# An antibody Fv against SdhE

The target was FAD assembly factor SdhE from Niveibacterium.

Target sequence: MSALKERVKWRSRRGLLELDIFFTRFYEQKLDTLSDAELETLLDLLTTDDIELWKWVGGREECPVEEWKGLIAAIRQS

Starting Fv, numbered sequentially along each chain: VH: QVQLVQSGAEVKKPGASVKVSCKASGYTFTDYIMHWVRQAPGQGLEWMGEIEPEEDEPNYNEKFKSRVTMTRDTSTSTVYMELSSLRSEDTAVYYCAREGFDDYLGLWGQGTTVTVSS VL: DIQMTQSPSSLSASVGDRVTITCRASQGIFYGVAWYQQKPGKAPKLLIYSTKNLHTGVPSRFSGSGSGTDFTFTISSLQPEDIATYYCQQGKSTPWTFGQGTKLEIK

Backbone model:
């Protein structure tokens, strides 16, 4: 597994149980199909605080960053 | 007890190669990405590359790609950085640093001074 | 490559002062900034990761903020032991790149 994929998986470990479950499911289904561009976009969105990220992934609020909306929706639906 | 210990200072002539070692202890070596960062005298920090030690998979800064080789030995928990075709501008302190799971470079070696002089 | 431009290059302040250092990225990196402290003859020490998270053991007088391209590092009340050079770093994409550094001195 490349350093980029490892980094994405590591940065997805947030310590919020519900959020960690969404990321685990998402990568089990999708990790091998994500492009490098999508992985770099994930690294961007993963710099977001747990509380804000959970609001988006959990569907409580819409993600304000247009470029991230597709990935957030895919994580939510995983 | 978690630490990175680097090999000693080197003095080299232009055109030579240098191989710096970085021995990890106190943690599971293959779980973490290792980085190399250098600092010329009086200058800032310059990222040289990274290696994923479980797969022995390096990723180099394009600036150094033709001259740098990063390898690891999992039996001794050691990473290596070899820089070839040395020039005077390669005189620097070379650091290894471990990337954490949720932080950036939280663990650094003590640095290895490489001096390139004619 | 993402360039990090750090300001100021050097700074002189008194003990107890609030100190602010800024870093600007050439491309949007959202929260992907780390801050390091380096004392003479020593390796850099991570202070802050992901813009505002304190690394373990770092005193609370250190803080970070910002997003996108504009990032700020703050020491709320400067202490004598804070004499060092400070670096920002982007970790969004390789090559990882550092700002040029800010030398902080005590008047």
């Amino acid at each position: 597994m490349s350093a980029l994929k490892e980094r994405v998986k590591w940065r997805s470990r947030r310590g919020l149980l519900e959020l960690d479950i969404f990321f685990t499911r998402f990568y089990e289904q999708k990790l091998d199909t994500l492009s490098d561009a999508e992985l770099e976009t994930l690294l961007d969105l993963l710099t977001t605080d747990d509380i804000e990220l959970w609001k988006w992934v959990g569907g409580r609020e819409e993600c304000p960053v247009e470029e991230w909306k597709g990935l957030i929706a895919a994580i939510r639906q995983s | 007890q978690v630490q990175l210990v680097q090999s000693g200072a080197e003095v080299k002539k232009p055109g030579a190669s240098v191989k710096v070692s970085c021995k990890a202890s106190g943690y599971t070596f293959t779980d973490y990405i290792m980085h190399w960062v250098r600092q010329a005298p009086g200058q800032g920090l310059e990222w040289m590359g990274e290696i994923e030690p479980e797969e022995d998979e390096p990723n180099y800064n394009e600036k150094f790609k033709s001259r740098v080789t990063m390898t690891r030995d999992t039996s001794t928990s050691t990473v290596y950085m070899e820089l070839s075709s040395l020039r005077s501008e390669d005189t620097a302190v070379y650091y290894c640093a471990r990337e954490g799971f949720d932080d950036y470079l939280g663990l650094w070696g003590q640095g290895t001074t490489v001096t390139v002089s004619s | 490559d993402i360039q990090m431009t750090q300001s100021p290059s050097s700074l002189s302040a008194s003990v107890g002062d609030r100190v602010t250092i800024t870093c600007r990225a050439s491309q949007g990196i959202f929260y992907g900034v780390a801050w390091y402290q380096q004392k003479p003859g020593k390796a850099p020490k991570l202070l802050i990761y992901s813009t505002k998270n304190l690394h373990t053991g770092v005193p609370s007088r250190f803080s970070g903020s910002g997003s996108g391209t504009d990032f700020t590092f703050t020491i709320s009340s400067l202490q004598p032991e804070d004499i060092a050079t400070y670096y920002c770093q982007q970790g969004k994409s390789t090559p990882w790149t550092f700002g040029q550094g800010t030398k902080l001195e005590i008047k």

Every structure and binding outcome here was computed, not measured.

## The heavy-chain loops and their light-chain neighbors

In the first trial, the sequence containing VH E50D/E52G and VL Y31L was predicted to bind far more loosely than the start. No reliable pose emerged. VH E50 had formed a salt bridge with target R7, VH E52 had touched target A3 and E6, and VL Y31 had rested against target T47. Perhaps the shorter aspartate could not reach the arginine.

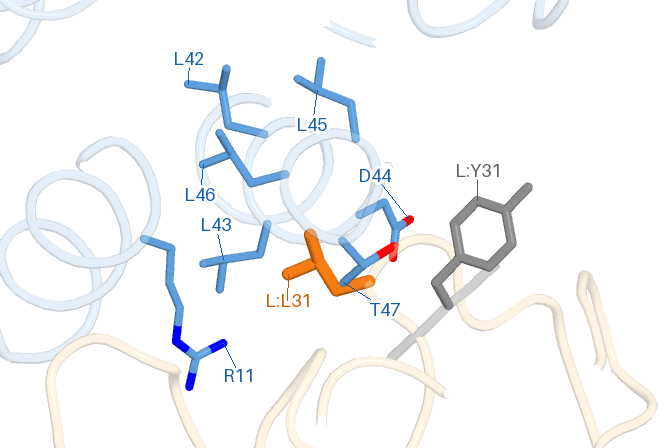
VL Y31L overlaid on the earlier pose near target R11 and T47, with the old side chain gray, the new one orange and the target blue. Throughout, dashed lines are the polar contacts of just the one model drawn; only those that persist from model to model count as bonds in the text.

Carrying VH I33W/Y104K and VL W96D, the binder was greatly impaired in predicted binding. Its placement became uncertain. VH I33 had lain against target A3 and W10, and VL W96 against target R7, so crowding at one site or lost aromatic cover at the other could have been responsible.

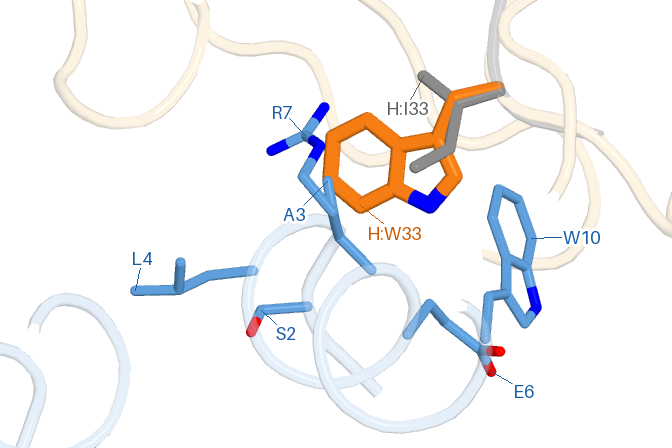
VH I33W overlaid on the earlier pose near target A3 and W10.

In the VH Y104W variant, the modelled interaction was greatly strengthened. Both rings merely grazed target R11, but VL Y31 switched from target T47 to packing and hydrogen bonding with R11, and the VL F30 backbone gained a hydrogen bond to target D44. The larger ring may therefore have acted through its neighbors. This became the best design so far.

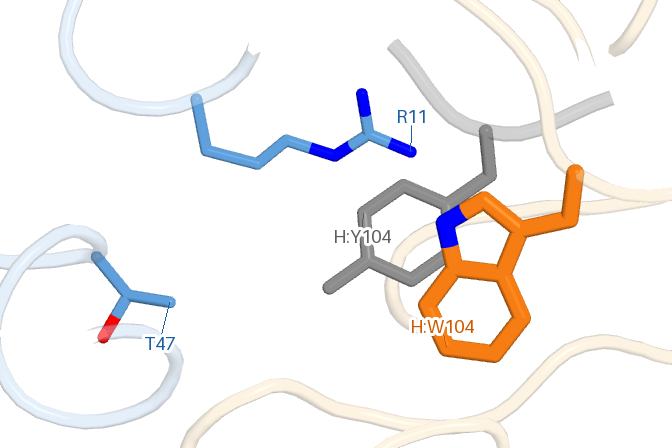
VH Y104W with target R11 and T47.

Introduced into this binder, VH E50I/E57H/E99W with VL S93L was a large predicted setback. The model found no convincing pose. The edits removed the acids that paired with target R7 and R11, along with a VL S93 hydrogen bond to target E40, plausibly leaving those charges without partners.

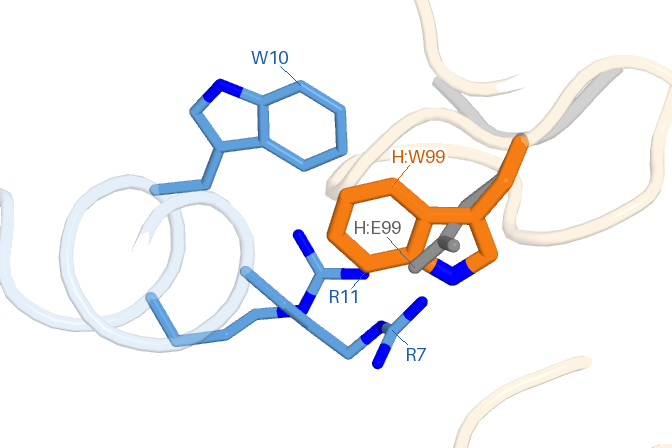
VH E99W overlaid on the earlier pose near target R7, W10 and R11.

The sequence containing VH E50D/F101L and VL G28S/K92R was expected to bind much more loosely. Again, no trustworthy complex emerged. Charges were conserved, but the partners of target R7 and D44 changed shape, and VH F101 lost the ring that had met target W10 and R13.

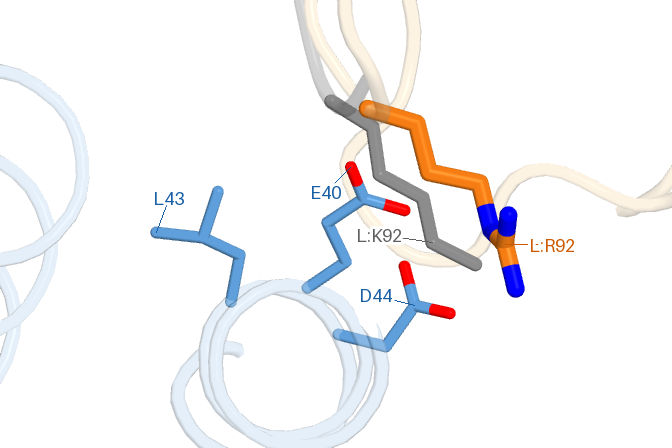
VL K92R overlaid on the earlier pose near target E40 and D44.

Carrying VH I33Y/E57A/G100D, the binder was severely impaired in computed binding. It could not be placed with confidence. VH G100 had sat at the edge of target W10 and R11, perhaps with little room for a side chain, though the other edits could equally have mattered.

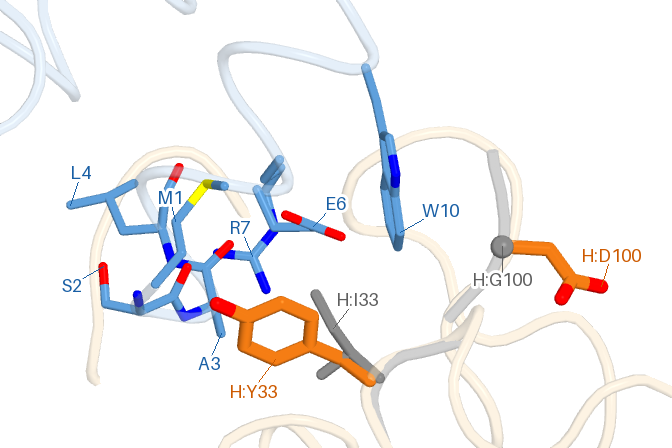
VH I33Y/G100D overlaid on the earlier pose near target A3, R7 and W10.

## Around target W10 and D44

In the variant with VH F101R and VL T94S, the predicted interaction was strengthened. The arginine, in CDR-H3, kept the packing against target W10 and the backbone hydrogen bond to target R11, although it brought a positive charge near target R13. VL 94 still only brushed target E40. These contacts did not explain the gain, but both edits were carried forward.

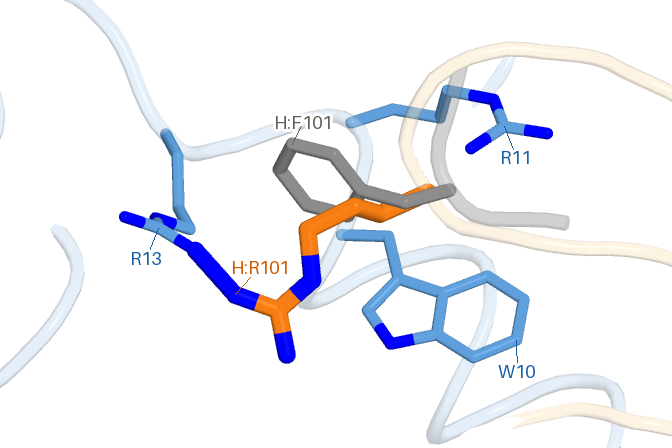
VH F101R with target W10, R11 and R13.

Introduced together, VH Y32F/I33Y/D102S and VL F30H were an improvement for predicted binding. The pose shifted away from target A3. VH Y33, in CDR-H1, now lay against target R7 and W10, while VH D31 and R101 gained hydrogen bonds to W10. VL H30 hydrogen bonded to target D44 and packed against V65 and W68, a dual role suited to a polar ring. No edit could be credited alone, and all were kept.

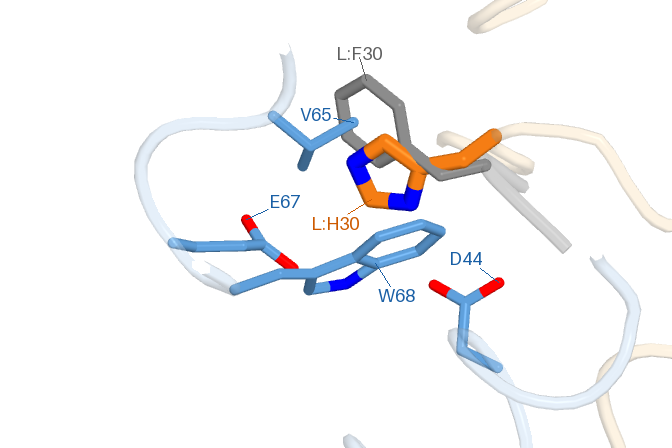
VL F30H with target D44, V65 and W68, the old binder overlaid on the new pose.

The sequence containing VH D103G was predicted to bind about as tightly as the best design so far. The aspartate had lacked a steady contact, and the glycine only skimmed target R11. New hydrogen bonds from VH R101 and S102 to target R13 and R14 may have been offset by losses, including the VL K52 salt bridge with target D49. The edit was set aside.

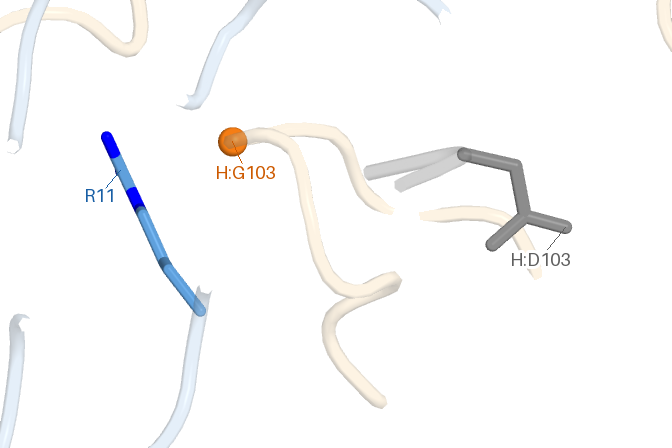
VH D103G with target R11, the old binder overlaid on the new pose.

Carrying VH E99D and VL Y31K/S50L/G91N, the binder was heavily impaired in modelled binding. VH D99 still paired with target R7 but no longer with R11. VL K31 gave up the tyrosine's packing against target T48 and W68, and VL S50 and G32 lost their hydrogen bonds to target T47. The light chain's weakened hold probably contributed.

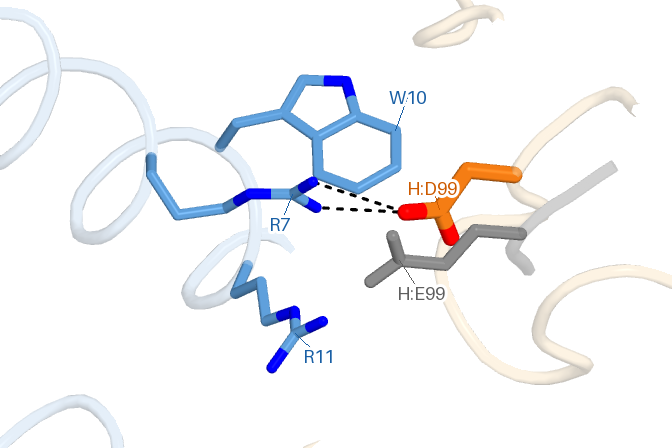
VH E99D with target R7, W10 and R11.

In the variant with VH P53A/R101F and VL G91N, the computed interaction was weakened. VH F101 still packed against target W10 and R13, but could not donate arginine's hydrogen bond to the W10 backbone. That was a plausible cause, since the other edited positions made little or no contact.

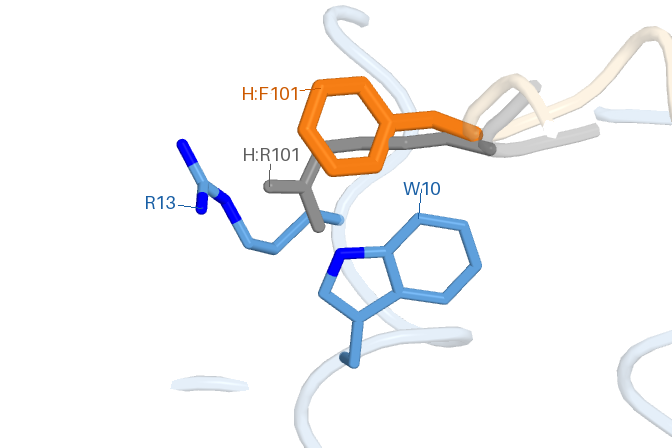
VH R101F with target W10 and R13.

Introduced together, VH E57K/R101Y and VL H30F/K92Y were a major predicted setback. No dependable pose remained. The VL edits removed the side chains that had offered target D44 a hydrogen bond and a salt bridge, while VH 101 lost its arginine beside target W10. Either loss might have hurt.

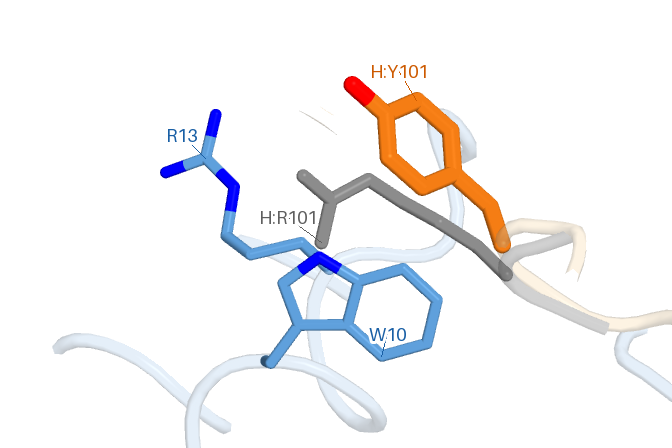
VH R101Y overlaid on the earlier pose near target W10 and R13.

## The CDR3 loops and the face around target R7

The sequence containing VH D103G and VL G91A/S94T was predicted to bind more tightly. VH F32 gained packing against target W10, and VH R101 a hydrogen bond to the target R13 backbone, but both had appeared with VH D103G alone. The VL edits thus seemed necessary, although their scant contacts did not show why. This became the best design so far.

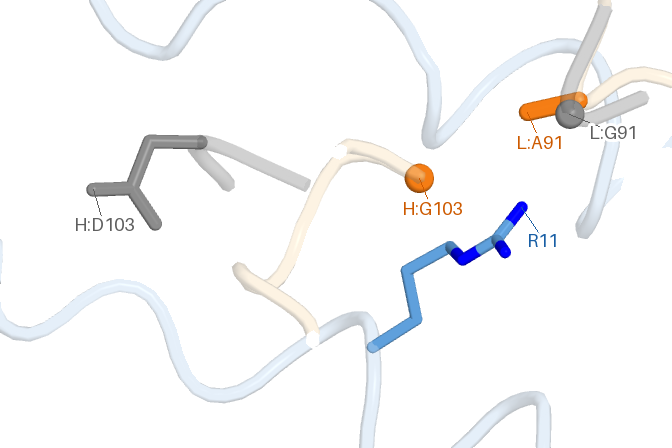
VL G91A and VH D103G with target R11.

Carrying VH Y33F/E50Q/E55D and VL Y31L, the binder was sharply impaired in expected binding. VH F33 kept the tyrosine's packing, but VH Q50 reduced the salt bridge with target R7 to a hydrogen bond. VL L31 lost close contact with target T48, W56 and W68, suggesting that this patch preferred a broad ring.

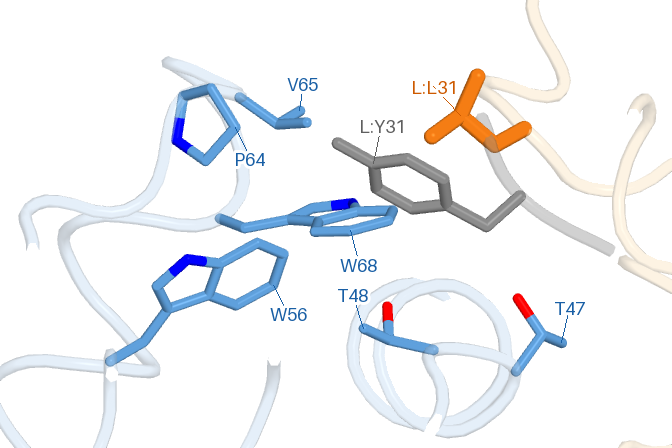
VL Y31L with target T48, W56 and W68.

In the variant with VH E99P/W104R and VL T51V/K92S, the predicted interaction was roughly preserved. Proline lost the salt bridges to target R7 and R11 but still touched W10, and VL S92 exchanged a salt bridge with target D44 for a hydrogen bond. A new hydrogen bond from VH Y33 to the target R7 backbone may have compensated. Those salt bridges appeared dispensable in this combination, which was not kept.

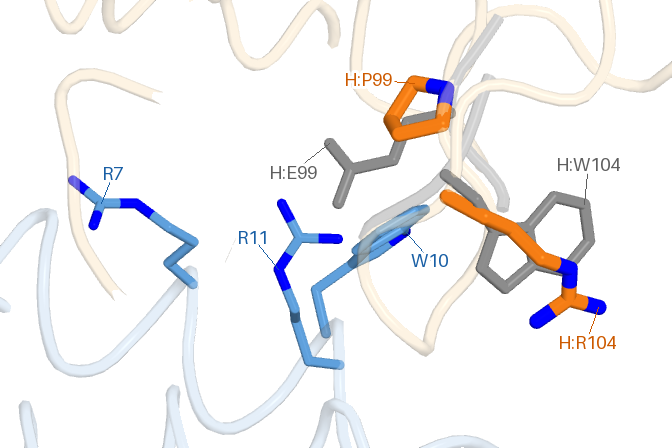
VH E99P/W104R with target R7, W10 and R11.

Introduced into the best design so far, VH Y33M/S102F/G103T was a large setback for computed binding. VH M33 touched target R7 but not W10, and VH D31 and F32 also lost W10. VH F102 packed against target R14 where serine had hydrogen bonded. Loosening around the tryptophan probably outweighed the new packing.

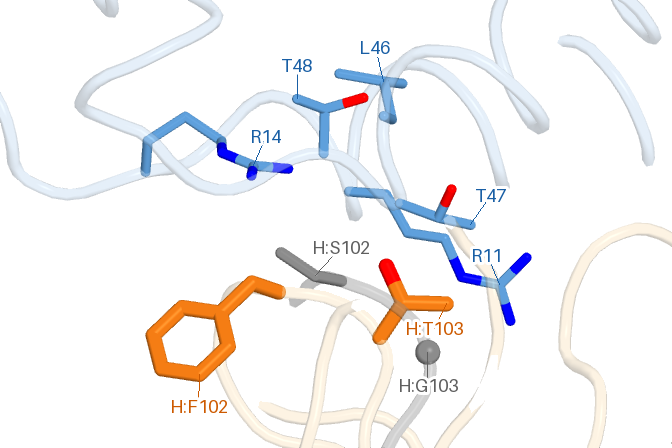
VH S102F/G103T with target R11, R14 and T47.

The sequence containing VH F32Y/R101F and VL K52S/N53S was predicted to bind more loosely. VH Y32 still met target W10, but VH F101 lost the hydrogen bonds to target W10, R11 and R13. The VL K52 salt bridge with target D49 gave way to hydrogen bonds from VL Y49 and S53. The result again pointed toward arginine at VH 101, without isolating it.

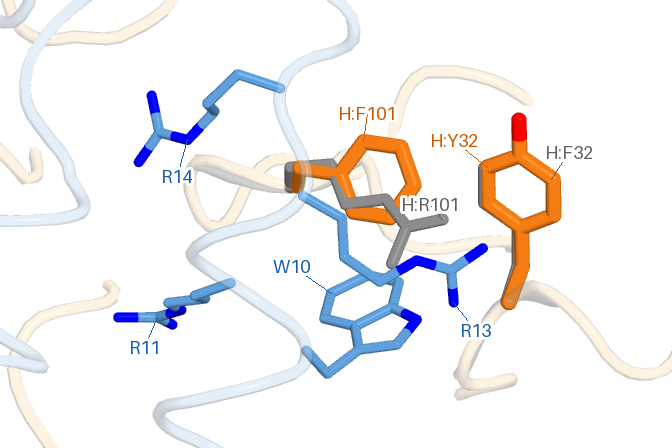
VH F32Y/R101F with target W10, R11 and R13.

Carrying VH Y33N alone, the binder was greatly impaired in predicted binding. The small amide lost target R7 and hardly reached W10. The VH E99 salt bridge to R7 and the VL H30 hydrogen bond to target D44 also disappeared, suggesting that tyrosine had steadied the wider interface.

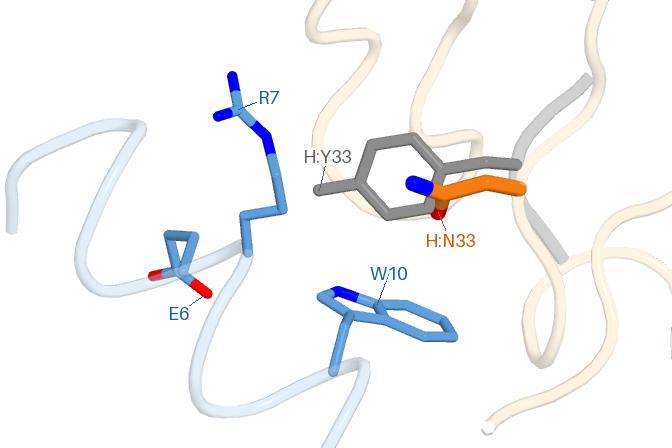
VH Y33N with target E6, R7 and W10.

## What SdhE wants from a binder

The best design overall carried VH Y32F/I33Y/F101R/D102S/D103G/Y104W and VL F30H/G91A, with VL 94 back to threonine. It was predicted to bind far better than the start, with a confidently modelled interface.

Final sequence: VH: QVQLVQSGAEVKKPGASVKVSCKASGYTFTDFYMHWVRQAPGQGLEWMGEIEPEEDEPNYNEKFKSRVTMTRDTSTSTVYMELSSLRSEDTAVYYCAREGRSGWLGLWGQGTTVTVSS VL: DIQMTQSPSSLSASVGDRVTITCRASQGIHYGVAWYQQKPGKAPKLLIYSTKNLHTGVPSRFSGSGSGTDFTFTISSLQPEDIATYYCQQAKSTPWTFGQGTKLEIK

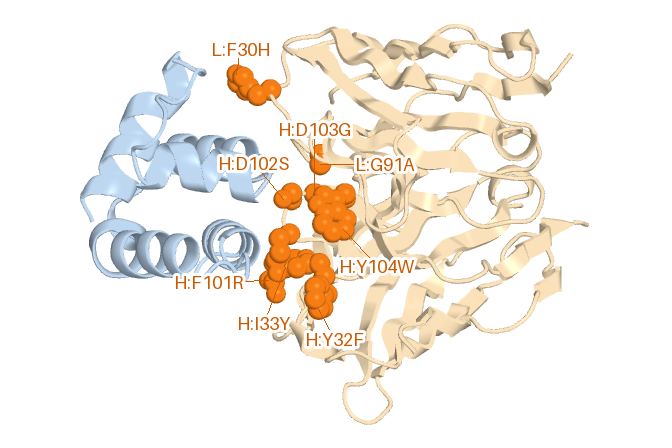
The final complex, with the target pale blue, the binder pale orange and side chains that differ from the start as orange spheres.

Around target R7 and W10, the predictions favored tyrosine at VH 33, supported by an aromatic ring at VH 32. They favored glutamate at VH 50 to pair with R7, arginine at VH 101 to pack against W10 and hydrogen bond to the nearby backbone, and a small polar side chain at VH 102 for target R14. Tryptophan at VH 104 helped, apparently indirectly.

On the light chain, they favored hydrogen-bond donors at VL 30 and 92 for target D44, tyrosine at VL 31 against target T48, W56 and W68, and serine at VL 50 for the target T47 backbone.

The clearest thing to avoid was a small side chain such as asparagine at VH 33. The predictions also disfavored shortening or neutralizing VH E50, replacing VL Y31 and returning VH 101 to an aromatic ring, although those edits were only tried alongside others.